A nanobody against a bacterial histidine phosphatase family protein

The starting design is a nanobody that sits against its target, a bacterial histidine phosphatase family protein, using its framework face as well as its CDR loops.

Target sequence: MKNIFCIRHGLAFHNIKAMEIGSDAYLMEECFDAPLVEKGIQQAKDLGNQWKGLNAIQIVFVSPLTRTLQTCQEIFQAHPGVKIIAHDQVKEYPQGLQICNKRREKLELEKQFPGIDFSGLDSESDEMWRDDRIEEIEELRERIEQFKTMLQELAETNIAIVSHSAYLNQFLYGTLGDESNPLKHCHPYQLEME

Starting nanobody: QVQLQESGGGLVQAGGSLRLSCAAAGRLDSDSRMGWFRQAPGKEREFVGTMKLSDGTPYYADSVKGRFIISRDNAKNTVYLQMNSLKPEDTAVYYCAALETGYNPFQLELYWGQGTQVTVSS

Predicted complex (target, then binder):
């Protein structure tokens, strides 16, 4: 029995821009790998201070996008020594075209986030993100299934995943979600998995 | 299933102007966007600008703001890219794109034109 806690990153710059101009924000270079805004940082700090189950978490998987890495650092600051592993398979959907979903180079991320293990990233540059195509829904389903299979093989039973709205909605509920009722930022949604 | 055809590329001197056209054949919903991306040799394809078909609202990359203007012929599924004050750095293949939003804004359908070359000489 695995207890999996899924956490959407805190409020980020591309979220603010999309409220202003809609999904065109995701194409604009100013939203490349957008970081948390100050409110998003505070949301992550608040979760880390208020989450009674925090210290029971045995391992953390985090999307290697700046907003999720920042969220993870702020939440787990209060649980030092926990293993935090970056994993390309939990990056936002869709991969491709939308620049906000392209990660930085592995070496750059290692320098910026030294407490996070990036050794498992597939490549130095982001080869999952493509500039001329958009990830199909079946590709998302496949990478979710692969990731769930890996989780089932772990010895750890209390697992956190820090990721993104569309990815986590598909992971938890089998749908991409609805803009009128999005997943809350920095809220631990629980899934029990065999 | 949307087919896109660009036209209007060519050679122009720095500081000059050029107008690209993109005609769409097939049905596009009013929620769709048409726009432009460009790709310089050895570089990734980059966003230039889009226009929402329902209200004509345009959005531009910072590198082209104030110089490029997207417009639409209201009677046709045709968008234009007016490129002014051209720089050598604007040299690229320019691709027309159409982006349709499904029932969920995370589900995009993407259509590309074949591209038109723009060369800006110094």
């Amino acid at each position: 029995m695995k207890n999996i806690f899924c956490i959407r990153h805190g409020l980020a710059f591309h979220n603010i821009k999309a409220m202003e101009i809609g999904s065109d924000a995701y194409l604009m270079e100013e939203c490349f790998d957008a970081p948390l805004v100050e409110k998003g940082i505070q949301q992550a700090k608040d979760l880390g201070n208020q989450w009674k189950g925090l210290n029971a978490i045995q391992i953390v998987f985090v999307s290697p996008l700046t907003r999720t890495l920042q969220t993870c650092q702020e939440i787990f600051q209060a649980h030092p020594g926990v293993k935090i592993i970056a994993h390309d398979q939990v990056k936002e959907y869709p991969q491709g075209l939308q620049i906000c979903n392209k990660r930085r180079e592995k070496l750059e991320l290692e320098k910026q986030f030294p407490g996070i293990d990036f050794s498992g990233l597939d490549s130095e540059s982001d080869e999952m993100w493509r500039d001329d195509r958009i990830e199909e829904i079946e590709e998302l389903r496949e990478r979710i299934e692969q990731f769930k299979t890996m989780l089932q093989e772990l010895a750890e039973t209390n697992i956190a995943i820090v990721s993104h709205s569309a990815y986590l909605n598909q992971f938890l509920y089998g749908t991409l979600g609805d803009e009128s009722n999005p997943l809350k930022h920095c809220h631990p949604y629980q899934l029990e998995m065999e | 299933q949307v087919q896109l055809q660009e036209s209007g590329g060519g050679l122009v001197q720095a500081g000059g102007s050029l107008r690209l056209s993109c005609a769409a054949a097939g049905r596009l919903d009013s929620d769709s966007r048409m726009g432009w991306f460009r790709q310089a040799p050895g570089k990734e394809r980059e966003f230039v600008g889009t226009m929402k078909l329902s209200d004509g609202t345009p959005y531009y990359a910072d590198s082209v703001k104030g110089r490029f203007i997207i417009s639409r012929d209201n009677a046709k599924n045709t968008v234009y890219l007016q490129m002014n004050s051209l720089k050598p750095e604007d040299t690229a293949v320019y691709y027309c794109a159409a982006l349709e939003t499904g029932y969920n804004p995370f589900q995009l359908e993407l259509y590309w034109g074949q591209g038109t070359q723009v060369t800006v000489s110094s």

Numbering runs sequentially along each chain, not by an antibody scheme. The binder's Arg33, Thr50 and Tyr59 gather around target Asp24, while its Phe37, Leu99, Leu110 and Trp112 surround target Leu97. From CDR3, Leu108 and Leu110 rest on target Ile134, and Phe106 and Gln107 meet target Leu176.

All structures and binding effects here are computed estimates, still to be confirmed by experiment. Each mutant carries substitutions in the binder and is compared with the parent, meaning the best design up to that point.

1. Changing asparagine 104 to tyrosine and leucine 108 to asparagine is predicted to weaken binding greatly. In the parent, Asn104 only grazes target Leu176 and Gly177, while Leu108 lies against target Ile134. A polar amide may suit that isoleucine poorly, but the mutant cannot be placed reliably on the target.

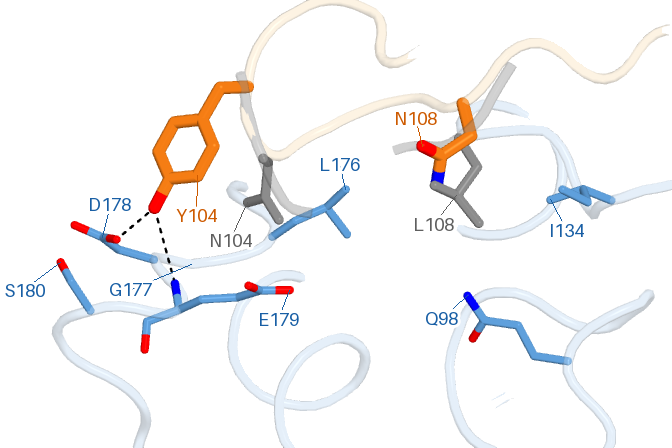
Asparagine 104 to tyrosine and leucine 108 to asparagine, with old side chains gray, new ones orange, and target residues including Ile134 and Leu176 blue. Here and below, any dashes link polar atoms that lie close in one sampled model; the text goes by what most predictions agree on, which may be fewer bonds.

2. Leucine 108 to valine with leucine 110 to isoleucine is expected to reduce affinity sharply. Both leucines contact target Ile134, and Leu110 also reaches target Leu97 and Arg133. No dependable binding mode emerges. Both replacements are hydrophobic but branch nearer the backbone, so shape or reach may matter here.

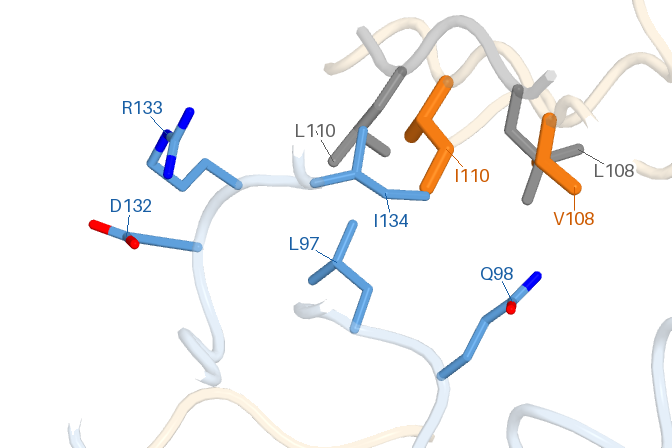
Leucine 108 to valine and leucine 110 to isoleucine, beside target Leu97, Arg133 and Ile134.

3. Arginine 33 to tyrosine and leucine 99 to isoleucine are together predicted to be very damaging. Tyrosine cannot reproduce the salt bridge from Arg33 to target Asp24, whereas isoleucine remains a plausible partner for target Leu97. The lost charge is the likelier cause, although the mutant's placement is uncertain.

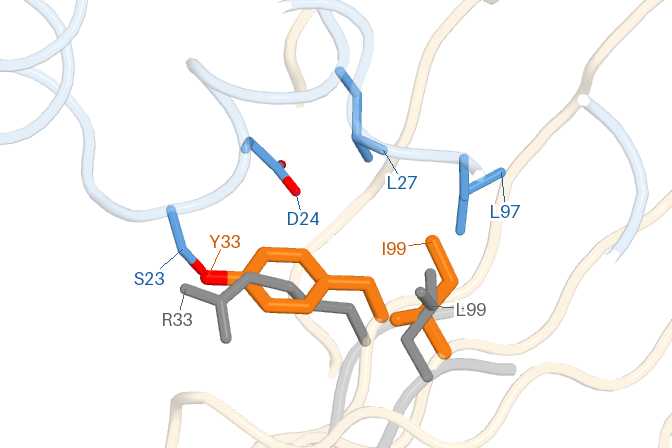
Arginine 33 to tyrosine and leucine 99 to isoleucine, with target Asp24 and Leu97.

4. With leucine 108 to valine and leucine 110 to serine, binding is predicted to weaken severely. Valine shortens the side chain facing target Ile134, and serine offers little nonpolar surface to target Leu97, Arg133 and Ile134. Thinner hydrophobic cover could explain why no convincing complex forms.

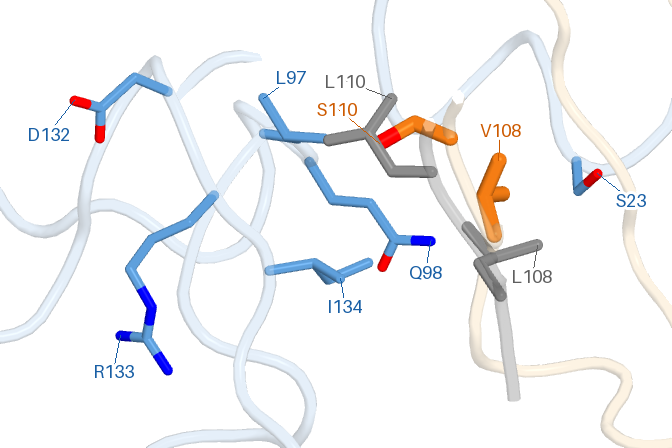
Leucine 108 to valine and leucine 110 to serine, near target Leu97 and Ile134.

5. Converting both asparagine 104 and leucine 108 to aspartate is expected to reduce affinity greatly. The mutant finds no clear position on the target. In the parent's arrangement, Asp108 would set a charge against target Ile134, and Asp104 would lie near the loop bearing target Glu179, either of which could be unfavorable.

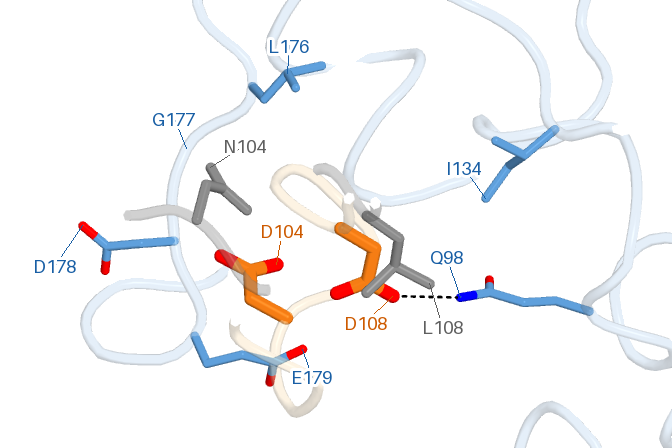
Asparagine 104 and leucine 108 to aspartate, with target Ile134, Asp178 and Glu179.

6. Lysine 52 to arginine with asparagine 104 to threonine is predicted to strengthen binding. Lys52 in CDR2 has no consistent partner, but Arg52 forms a salt bridge with target Asp24. Thr104 only brushes target Leu176, much as asparagine does. The new bridge is a plausible explanation, though neither substitution is tested alone. This mutant becomes the parent.

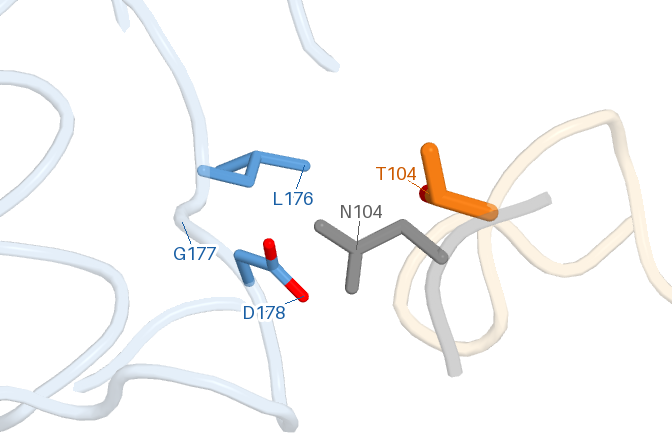
Asparagine 104 to threonine, beside target Leu176, Gly177 and Asp178.

7. Pairing arginine 33 to tyrosine with leucine 110 to glycine is predicted to be highly damaging. The binder docks differently: Tyr33 meets target Met19 and hydrogen-bonds to Glu20, while Gly110 skims target Glu179 and Pro182. These contacts apparently cannot replace the bridge to target Asp24 and the leucine's packing around target Leu97.

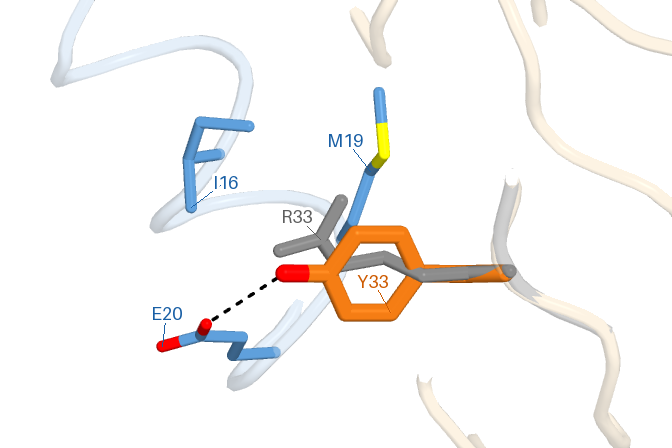
Arginine 33 to tyrosine near target Met19 and Glu20, with the old binder laid onto the new pose.

8. Aspartate 31 to asparagine and threonine 101 to glutamate are together expected to enhance affinity. Neither position, in CDR1 and CDR3 respectively, touches the target consistently before or after, so the contacts do not explain the gain. Both substitutions are carried forward.

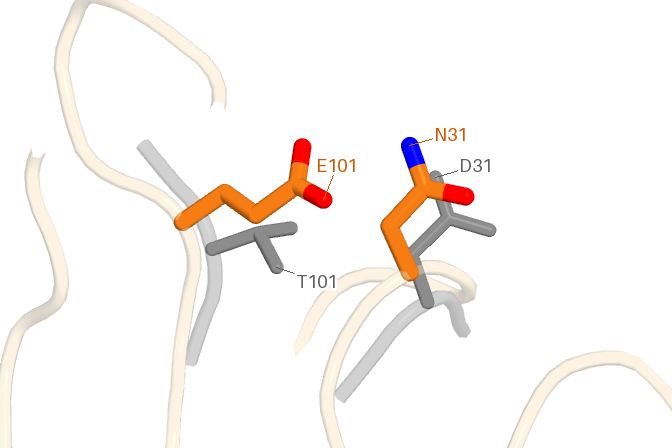
Aspartate 31 to asparagine and threonine 101 to glutamate, with no target residue close enough to draw.

9. For tyrosine 59 to lysine with glutamine 107 to tryptophan, the prediction is much weaker binding. The parent's Tyr59 lies on target Ile21 and Asp24, and its Gln107 on target Leu176. Lysine gives up a broad aromatic surface and tryptophan adds bulk, but without a trustworthy complex either explanation is tentative.

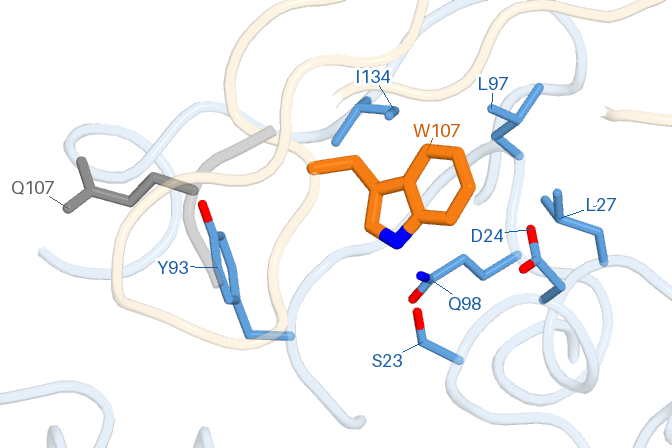
Glutamine 107 to tryptophan near target Tyr93, Leu97 and Ile134, with the mutant laid onto the parent's pose.

10. Replacing both leucine 99 and glutamine 107 with valine is expected to reduce affinity substantially. The shorter side chains may fail to reach target Leu97 and Leu176, respectively. The mutant's orientation is too uncertain to confirm this.

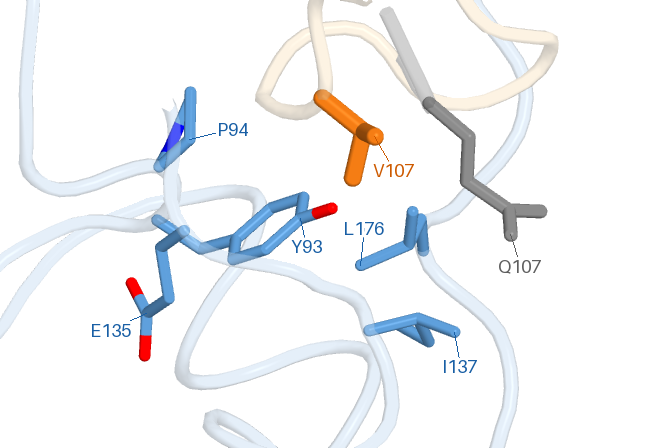
Glutamine 107 to valine near target Ile137 and Leu176, with the mutant laid onto the parent's pose.

11. Leucine 99 to isoleucine with leucine 110 to valine is predicted to be tolerated, leaving affinity about unchanged. Both residues still contact target Leu97, and Val110 keeps target Ile134 while losing Arg133. New contacts from binder Phe106 to target Tyr93 and binder Leu108 to target Gln98 may compensate. This tolerance points toward the loss of Arg33 as the problem in mutant 3. The parent is retained.

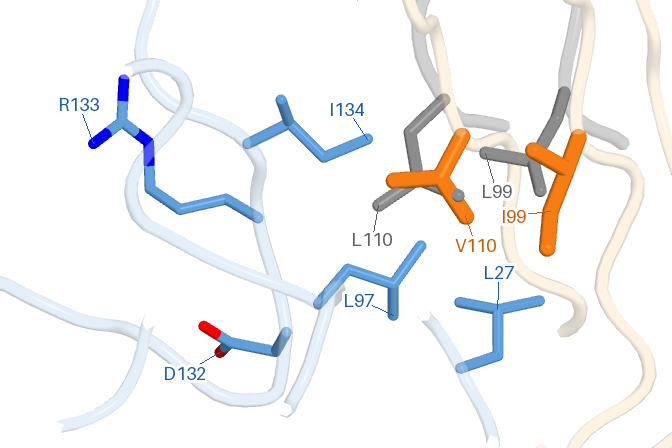
Leucine 99 to isoleucine and leucine 110 to valine, with target Leu97, Arg133 and Ile134.

12. Combining arginine 33 to phenylalanine with tyrosine 59 to isoleucine is predicted to weaken binding drastically. The salt bridge to target Asp24 and the packing against target Ile21 and Asp24 disappear, and neither replacement finds a lasting partner. The binder shifts and its Gln107 leaves target Leu176, suggesting that the original pair helps orient the whole interface.

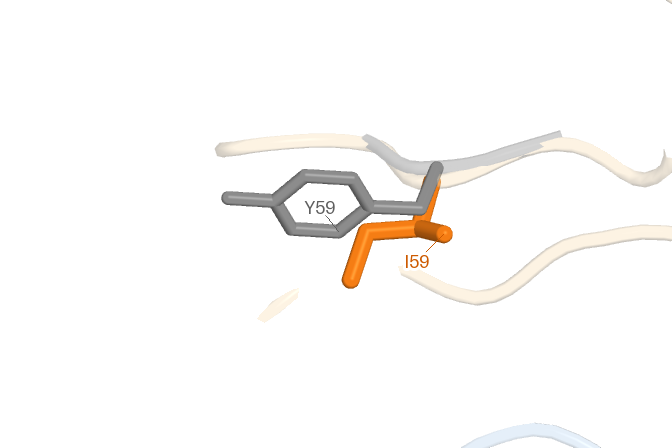
Tyrosine 59 to isoleucine, with the old binder laid onto the new pose and no target residue close enough to draw.

13. Arginine 52 to valine with tyrosine 59 to methionine is expected to reduce affinity. Met59 preserves the contacts with target Ile21 and Asp24, but Val52 loses the salt bridge to Asp24. That fits a useful role for the arginine, although methionine may also be an imperfect replacement for the ring.

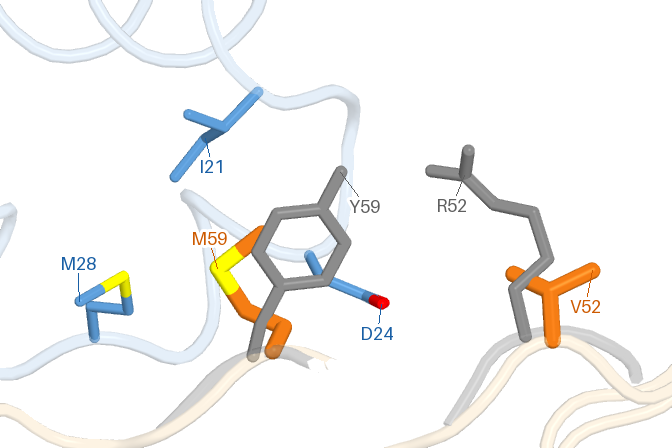
Arginine 52 to valine and tyrosine 59 to methionine, near target Ile21, Asp24 and Met28.

14. The mutant carrying threonine 50 to lysine and glutamine 107 to phenylalanine is predicted to bind far more weakly. In the parent, Thr50 hydrogen-bonds to target Asp24 and Gln107 leans on target Leu176. Lysine could in principle pair with the aspartate, yet no credible arrangement results, perhaps because one or both larger side chains crowd the interface.

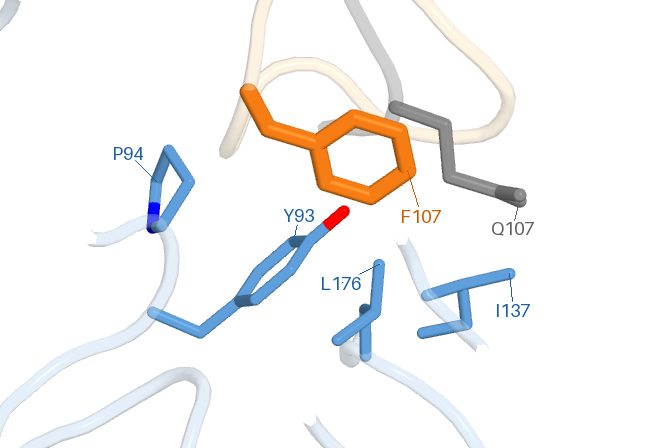
Glutamine 107 to phenylalanine near target Tyr93, Ile137 and Leu176, with the mutant laid onto the parent's pose.

15. Threonine 50 to isoleucine with phenylalanine 106 to leucine is predicted to be advantageous. Ile50 trades the hydrogen bond for packing against target Asp24 and Leu27, while Leu106 keeps target Leu176 and adds Glu179. A better nonpolar fit may outweigh the lost bond, though the gain cannot be assigned to either substitution. Both pass into the new parent.

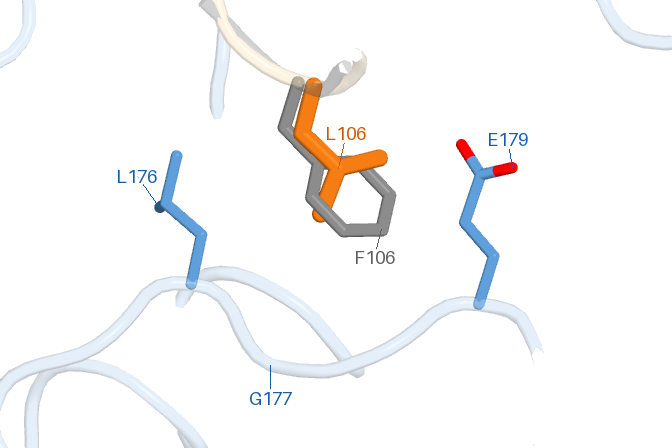
Phenylalanine 106 to leucine, beside target Leu176, Gly177 and Glu179.

16. With leucine 106 to histidine and glutamine 107 to tryptophan, affinity is expected to fall. Leu106 sits against target Leu176 and Glu179, whereas the more polar His106 only grazes target Tyr93, Pro94 and Leu176. Position 107 exchanges target Ile137 and Leu176 for Tyr93. The disturbance seems to spread: binder Ile50 loses target Asp24 and Leu27, and binder Tyr59 loses a hydrogen bond to the backbone of target Ile21.

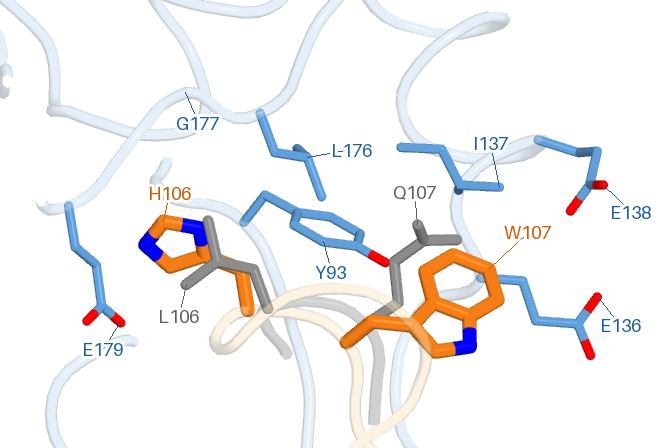
Leucine 106 to histidine and glutamine 107 to tryptophan, with target Tyr93, Ile137 and Leu176.

17. Leucine 106 to tryptophan with leucine 108 to phenylalanine is predicted to weaken binding. Trp106 contacts target Gly177 and Glu179 but gives up Leu176, and Phe108 makes only glancing contact with target Ile134. The rigid rings appear to fit these aliphatic partners less well than leucine does.

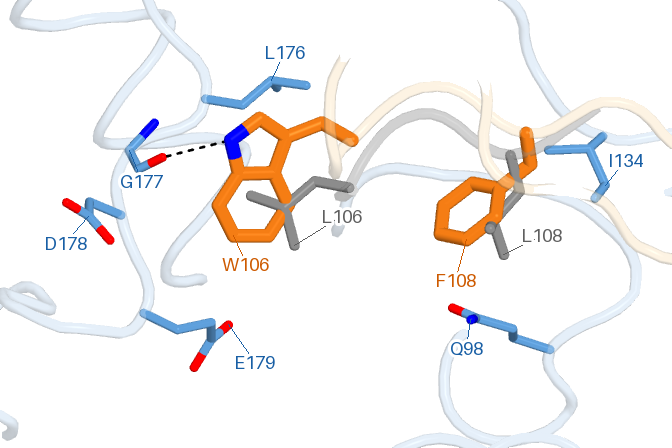
Leucine 106 to tryptophan and leucine 108 to phenylalanine, near target Ile134, Leu176 and Glu179.

The best design overall is mutant 15, which has a confidently modelled interface and is predicted to bind far more strongly than the start. It carries aspartate 31 to asparagine, threonine 50 to isoleucine, lysine 52 to arginine, threonine 101 to glutamate, asparagine 104 to threonine and phenylalanine 106 to leucine.

Final nanobody: QVQLQESGGGLVQAGGSLRLSCAAAGRLDSNSRMGWFRQAPGKEREFVGIMRLSDGTPYYADSVKGRFIISRDNAKNTVYLQMNSLKPEDTAVYYCAALEEGYTPLQLELYWGQGTQVTVSS

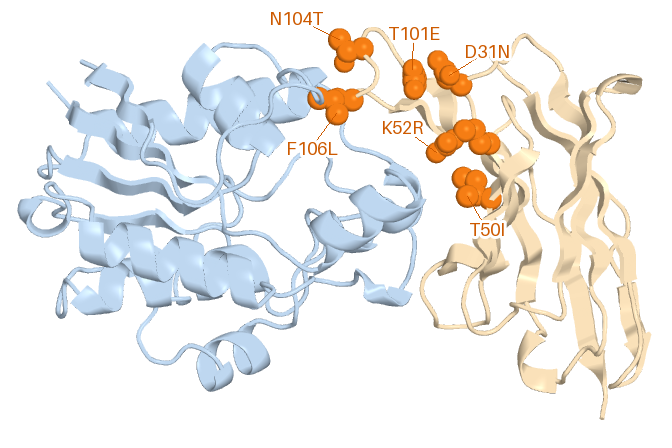
The whole final complex, with the target pale blue, the binder pale orange, and side chains that differ from the start as orange spheres.

Around target Ile21, Asp24 and Leu27, the predictions favor a binder with the charge of Arg33, the ring of Tyr59 and the nonpolar Ile50. Arg52 also appears useful, although its salt bridge is not among the final design's contacts.

Against target Leu97, Ile134 and Leu176, they favor medium-sized aliphatic side chains at binder positions 99, 106, 108 and 110, with glutamine kept at 107. Leucine serves at all four, and Ile99 with Val110 is tolerated. The binder's framework residues Phe37, Glu44, Arg45, Phe47 and Trp112 also support the interface, including a salt bridge from Glu44 to target Lys102, but alternatives there are untested.

The predictions argue against replacing Arg33, Tyr59, Gln107 or Leu108, putting lysine at 50, putting histidine or tryptophan at 106, or shrinking Leu110 to serine or glycine. Because every substitution comes paired with another, each of these preferences remains an inference.